A minibinder against a PTS sugar transporter subunit from Lactobacillus crispatus

An arginine, long and positively charged, stands beside a patch of hydrophobic strand residues on PTS sugar transporter subunit IIA from Lactobacillus crispatus. A 76-residue minibinder lays two helices across this site. All structures and binding outcomes here are computed, and none has been measured.

The target sequence, possibly one domain of the protein: FLRLSTLFDGKLIYLLKDKLTKEKVLDLMIDDLEKYHYVESDFRDNVYKREDLYSTAIGGGIAIPHPIKYAATQSKVSFARLNEPIKWDDKNMINVIKLRN

The starting binder: SDYELKVEAEDMDKDEKKEYIKGLKDFIKLLEKNVKKMKKKKEKGEEDEEEEEYIKELEEAIEFLKKYLKKLMKQN

Predicted starting complex, target first:
Amino acid sequence: FLRLSTLFDGKLIYLLKDKLTKEKVLDLMIDDLEKYHYVESDFRDNVYKREDLYSTAIGGGIAIPHPIKYAATQSKVSFARLNEPIKWDDKNMINVIKLRN
Amino acid sequence: SDYELKVEAEDMDKDEKKEYIKGLKDFIKLLEKNVKKMKKKKEKGEEDEEEEEYIKELEEAIEFLKKYLKKLMKQN
Repeated sequence: FLRLSTLFDGKLIYLLKDKLTKEKVLDLMIDDLEKYHYVESDFRDNVYKREDLYSTAIGGGIAIPHPIKYAATQSKVSFARLNEPIKWDDKNMINVIKLRN
Repeated sequence: SDYELKVEAEDMDKDEKKEYIKGLKDFIKLLEKNVKKMKKKKEKGEEDEEEEEYIKELEEAIEFLKKYLKKLMKQN
């Protein structure tokens, strides 16, 4: 059980204006989770492994990337809004990303 | 470079903070619209258990963002 104040953090909220790629936005969000010590070194690989199995786009312009395994000692959620939508998979353009460790 | 794509509220001047707050308000509206659409799909019996879980998580995120927005607005 986690309180909203421990799960979310203002420094993990991204309002991104520039056109990016799926990999660039994931890497910048993951880089910060590593910087703040919220994830272990295998987290990045586990997120990409999960995405490779089946896209985490859920429709409505939303993707919810997450690792294939439990990875974190403390749960955190990152949010990104993309002014320039990006292609997430063959069917989905995304302008909202919710990344959970 | 990549750090310039991300803006943290703590480092913003007054004009940057106003723009960031407007962006957050727009983001909250976008998320609320998306949740409403997903709930309407559920009401029509087009259910997906993964989508129900994510609706709940998005509602939690909206609640956080609203509180965070209020905090940022109180700093002035």

The arginine is the target's Arg81, and the patch includes its Ile13, Leu15, Phe79 and Val96. Mutations are always in the binder, and each trial is compared with the baseline, the best design so far.

The first trial, Asp26 to Gln with Phe27 to Gln, gives a poorer predicted binder. Both sit in helix 1, where Asp26 only grazes the target's Arg81 but Phe27 lies against its Leu15, Phe79, Ala80, Arg81 and Val96. The variant has no reliable pose. A polar amide probably replaces the ring badly, though the lost charge may also matter.

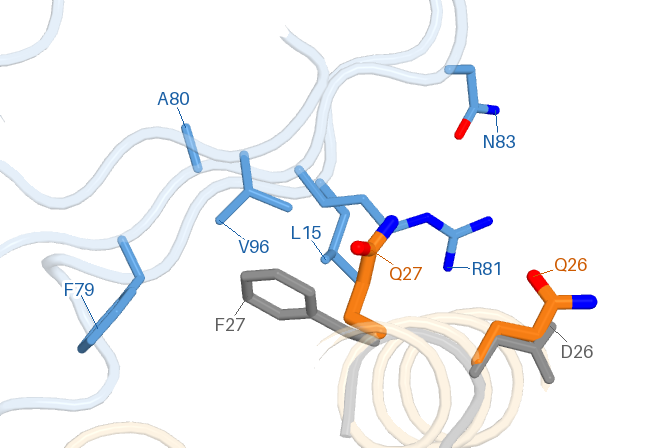
Phe27 to Gln and Asp26 to Gln, overlaid on the baseline pose near the target's Leu15, Phe79, Arg81 and Val96, with old side chains gray, new ones orange and target residues blue. Throughout, dashed lines are the polar contacts of just the one model drawn; the description keeps to bonds found in a majority of the models.

With Lys6 to Trp, Glu60 to Ile and Tyr68 to Asn, the modelled interaction gets weaker. Lys6, in the opening loop, had hydrogen-bonded to the target's Lys11 backbone and touched its Tyr14. In helix 2, Glu60 had met the target's Leu4 and Phe8, and Tyr68 its Gly10 and Ile13. No dependable pose remains to show which loss counts.

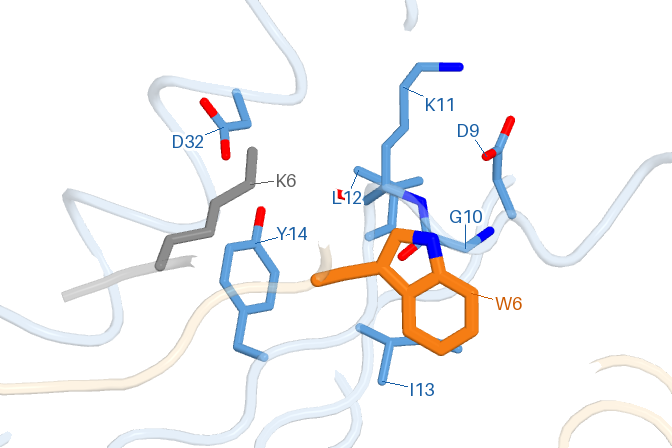
Lys6 to Trp, overlaid on the baseline pose near the target's Lys11 and Tyr14.

Lys6 to Glu with Glu63 to Ile is predicted to boost binding. Position 6 gives up its contacts with the target's Lys11 and Tyr14 and rests against its Leu16. Ile63, in helix 2, keeps the contact with the target's Leu4, plausibly a better partner for a hydrocarbon than for an acid. Both mutations enter the baseline, their shares of the gain unknown.

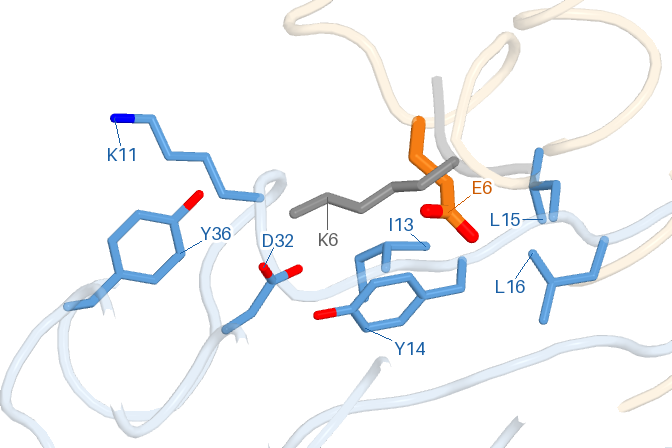
Lys6 to Glu, with the target's Lys11, Tyr14 and Leu16.

Gly23 to Ile weakens the modelled interaction. The glycine's backbone, in helix 1, had hydrogen-bonded to the target's Arg81, and the variant cannot be placed with confidence. A branched side chain may block that close approach.

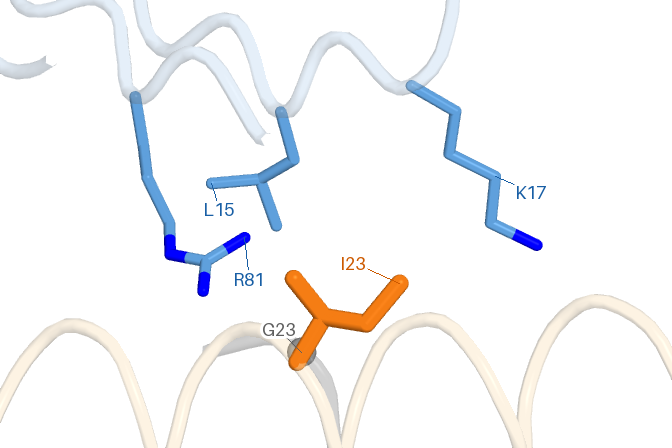
Gly23 to Ile, with the target's Leu15, Lys17 and Arg81.

Glu6 to Met with Leu31 to His makes a much poorer predicted binder, with no convincing pose. Glu6 had rested on the target's Leu16, and Leu31, in helix 1, had brushed its Val96. Such light contacts hardly explain the drop, though a polar histidine might disturb packing between the binder's helices.

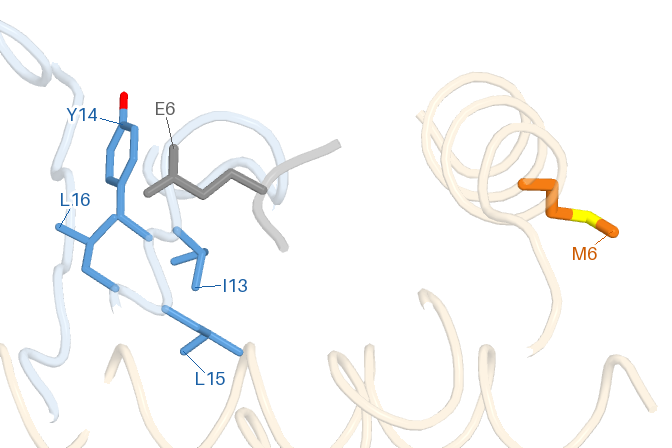
Glu6 to Met, overlaid on the baseline pose near the target's Tyr14 and Leu16.

Phe27 to Ile is predicted to diminish binding sharply. The ring had reached the target's Ile13, Leu15, Phe79, Ala80, Arg81 and Val96, whereas isoleucine yields no trustworthy pose. Hydrophobicity alone is evidently insufficient, and a short side chain branched near the backbone may have the wrong shape.

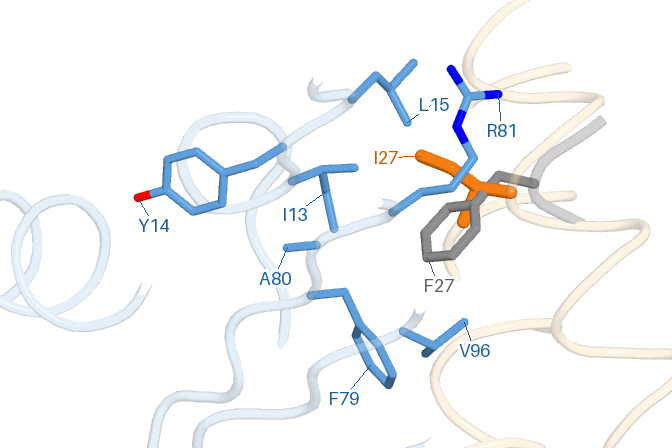
Phe27 to Ile, overlaid on the baseline pose among the target's Leu15, Phe79, Arg81 and Val96.

The modelled interaction also gets far weaker with Leu24 to Phe, Asn34 to Tyr and Ala61 to Phe. In helix 1, Leu24 had skimmed the target's Leu15 and Asn34 had met its Ile62, while Ala61 in helix 2 sat against its Phe8 and Phe79. The pose becomes uncertain, perhaps because the added rings crowd the interface.

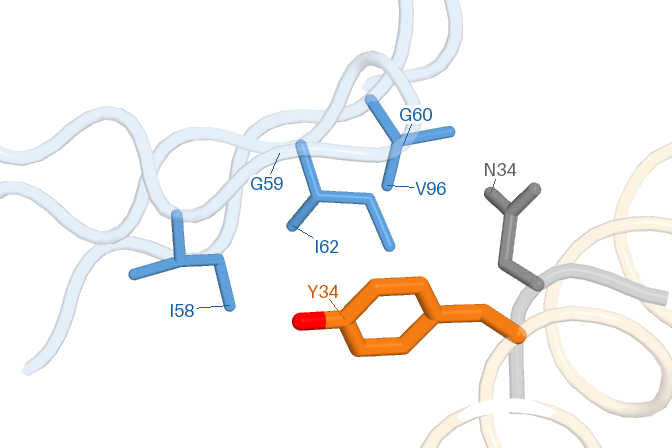
Asn34 to Tyr, with the target's Ile58, Gly60 and Ile62.

Leu5 to Val gives a poorer predicted binder. Neither side chain holds a steady contact from this loop position, but the binder's Glu6 now lies near the target's Asp32. Repulsion between the two acids is a possible indirect cause.

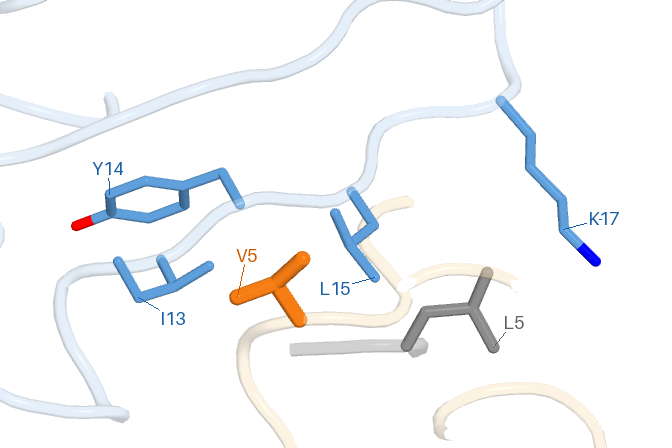
Leu5 to Val, with the target's Ile13, Tyr14 and Leu15.

Asp2 to Met with Glu51 to Tyr is predicted to diminish binding. Asp2 in the loop and Glu51 in helix 2 had faintly touched the target's Asp18 and Ile58, respectively, and neither replacement finds a steady partner. Elsewhere the binder gains packing on the target's Lys17 and Ile13 but loses some on its Lys98 and Phe79. These mixed changes leave the cause unclear.

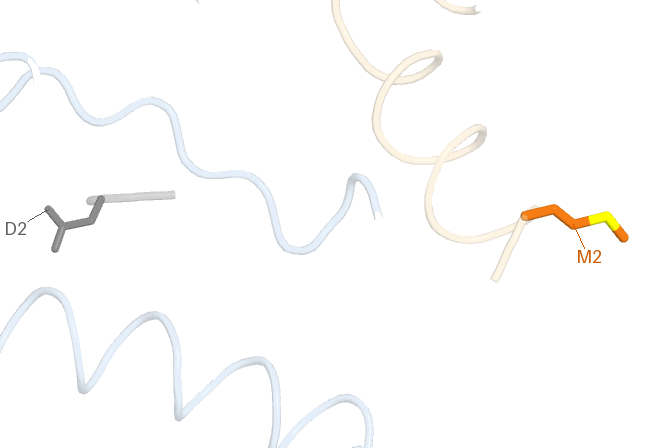
Asp2 to Met, with the old binder overlaid on the new pose and no target residue near enough to draw.

Leu31 to Lys with Tyr54 to Phe leaves a far poorer predicted binder that lacks a settled pose. Leu31 had been just within reach of the target's Val96, and the binder's Tyr54, in helix 2, had leaned on the target's Ile64 and Lys98. Either the new charge or the missing hydroxyl could be responsible, although this is the second large loss involving a polar residue at position 31.

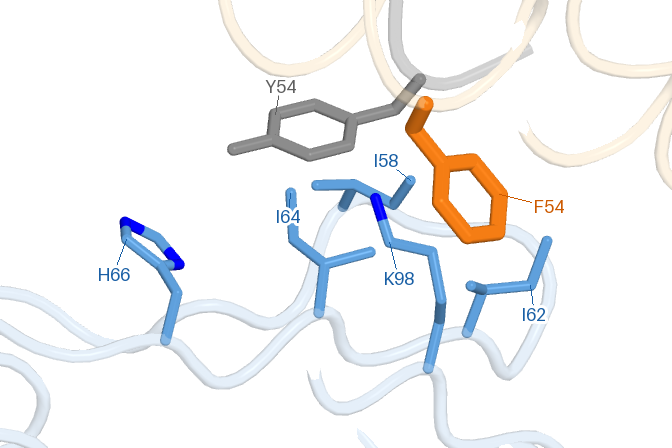
Tyr54 to Phe in the binder, with the target's Ile58, Ile64 and Lys98.

With Leu30 to Ile, the modelled interaction gets weaker. This helix 1 side chain moves from the target's Val96 to its Arg81. In this pose, giving up a hydrophobic partner appears to be a poor exchange.

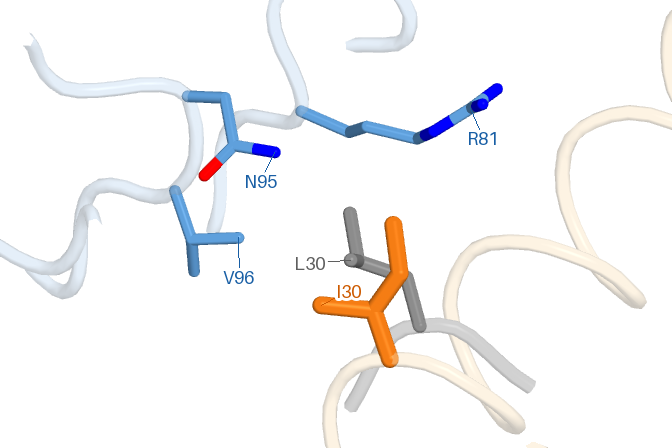
Leu30 to Ile, with the target's Arg81, Asn95 and Val96.

Tyr3 to Glu with Phe64 to Lys is predicted to diminish binding greatly, and no reliable pose emerges. Tyr3, in the loop, had no lasting contact, whereas Phe64 in helix 2 lay against the target's Phe8 and Asp9. Loss of that aromatic packing is the likelier cause, though the pair is not separated.

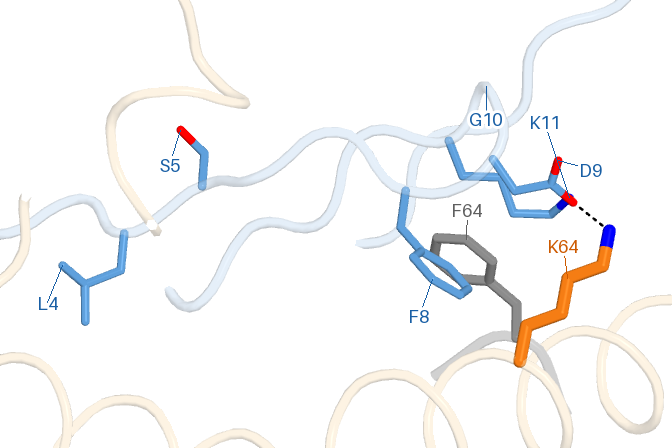
Phe64 to Lys, with the target's Phe8, Asp9 and Gly10.

Phe64 to Tyr makes a better predicted binder. The ring still lies on the target's Phe8 and Asp9, and the residue adds a hydrogen bond to its Gly10 backbone. Tyrosine seems to suit a spot where a hydrophobic strand meets a loop with accessible backbone, and it joins the baseline.

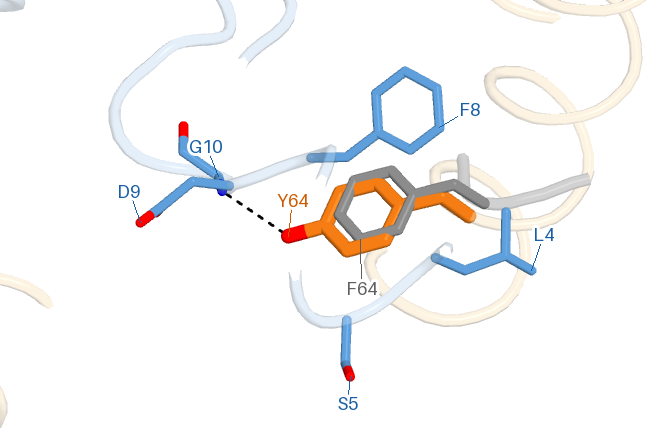
Phe64 to Tyr, with the target's Phe8, Asp9 and Gly10.

Glu8 to Asp, Tyr20 to Met and Phe27 to Met together strengthen the modelled interaction. The pose shifts. Where Tyr20 in helix 1 met only the target's Leu15, Met20 also reaches its Leu4, Thr6 and Ile13. Met27 keeps just Arg81 and Val96 of the ring's target partners, and Asp8, at a previously idle loop position, grazes the target's Thr6. The binder's Met12 and Glu16 gain the target's Leu4, and Glu19 its Phe1, while some packing on its Arg81, Lys98 and Phe79 is lost.

Flexible, unbranched methionines may let helix 1 settle differently, which could explain why position 27 accepts this hydrophobic replacement after isoleucine fared badly. No mutation can be credited alone, and all three are carried forward.

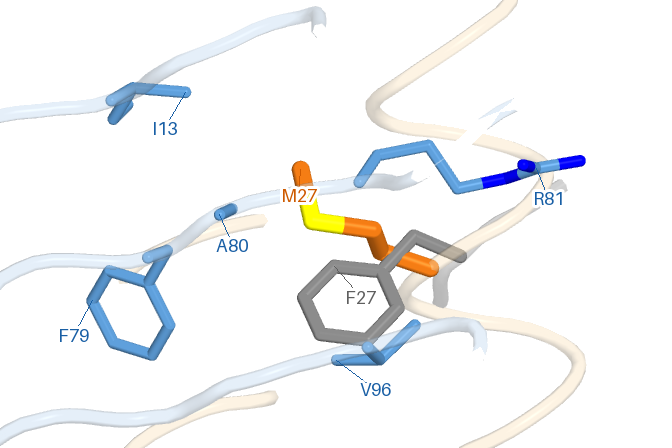
Phe27 to Met, with the old binder overlaid on the new pose near the target's Phe79, Arg81 and Val96.

Glu4 to Trp with Leu30 to Ile is predicted to diminish binding. Glu4 had no steady partner, while Trp4 reaches from the loop to the target's Arg3, Ser5 and Tyr14, and the binder's Leu5 gains contacts nearby. Ile30 retains leucine's contacts with the target's Ile62 and Val96. However, the binder's Asn34 moves its hydrogen bond from the target's Gly60 to Gly59 and stops packing on Gly60, and the binder's Leu58 leaves the target's Ile62. Gains at the loop may not repay losses along the helices.

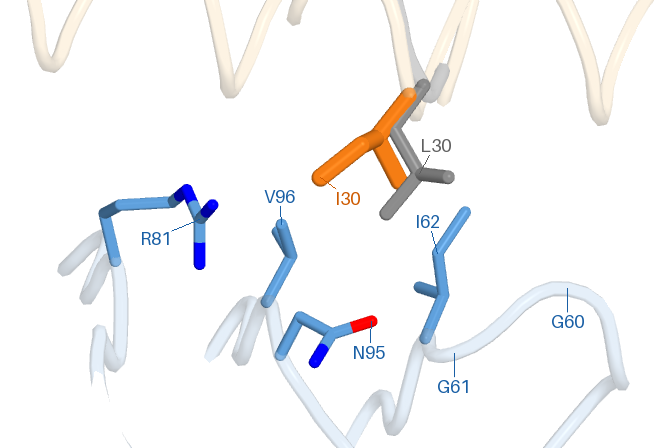
Leu30 to Ile, with the target's Gly60, Ile62 and Val96.

Leu30 to Ile with Asn34 to Gln gives a better predicted binder. Ile30 keeps the target's Ile62 and Val96 and adds its Arg81. Asn34 had hydrogen-bonded to the target's Gly60 backbone, and the longer Gln34 bonds to the backbones of both Ile58 and Gly60 while packing on Gly59 and Ile62. Since Ile30 appeared in two weaker variants, glutamine is the tempting explanation, but it is never tested alone. Both are kept.

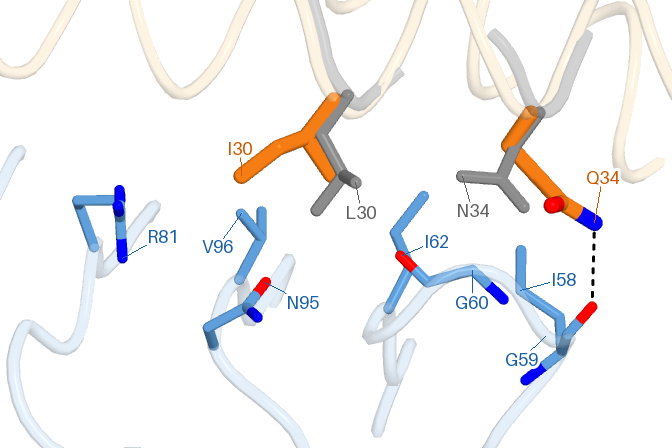
Leu30 to Ile and Asn34 to Gln, with the target's Ile58, Gly60, Ile62, Arg81 and Val96.

This design is the best overall, a far better predicted binder than the start, with a confidently modelled interface. It carries Glu6, Asp8, Met20, Met27, Ile30, Gln34, Ile63 and Tyr64.

The final sequence: SDYELEVDAEDMDKDEKKEMIKGLKDMIKILEKQVKKMKKKKEKGEEDEEEEEYIKELEEAIIYLKKYLKKLMKQN

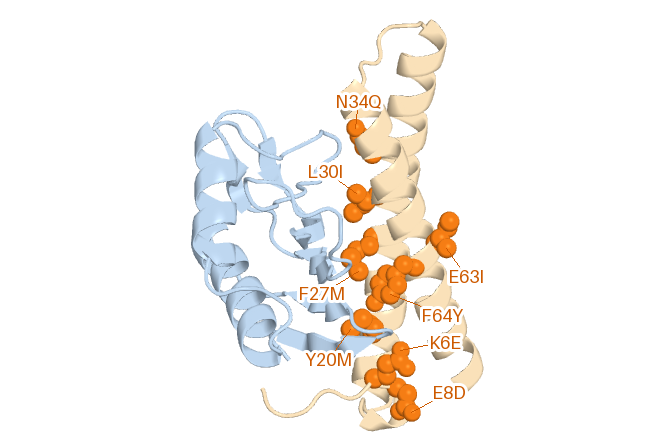
The final complex, with the target pale blue, the binder pale orange and side chains that differ from the start as orange spheres.

The predictions favor a hydrophobic face on helix 1. The binder's Met20 covers the target's Leu4, Thr6, Ile13 and Leu15, while Met27 and Ile30 lie against its Arg81, with Ile30 also reaching Ile62 and Val96. At position 34 they favor an amide that can reach the backbone of the target's glycine-rich loop. Along helix 2 they favor aromatic rings with hydrogen-bonding groups: in the final model, Tyr64 packs on the target's Phe8, Lys11 and Phe79 and now bonds to the Phe8 backbone, Tyr68 bonds to its Thr6, and Tyr54 covers its Ile58 and Ile64. The binder's acids Glu19, Asp26 and Glu57 form salt bridges with the target's Lys17, Arg81 and Arg100, respectively.

In the settings tried, the predictions disfavor isoleucine at binder positions 23 and 27. Less certainly, because the mutations came in groups, they argue against polar residues at 27 and 31, lysine at 64, and added rings at 24, 34 and 61.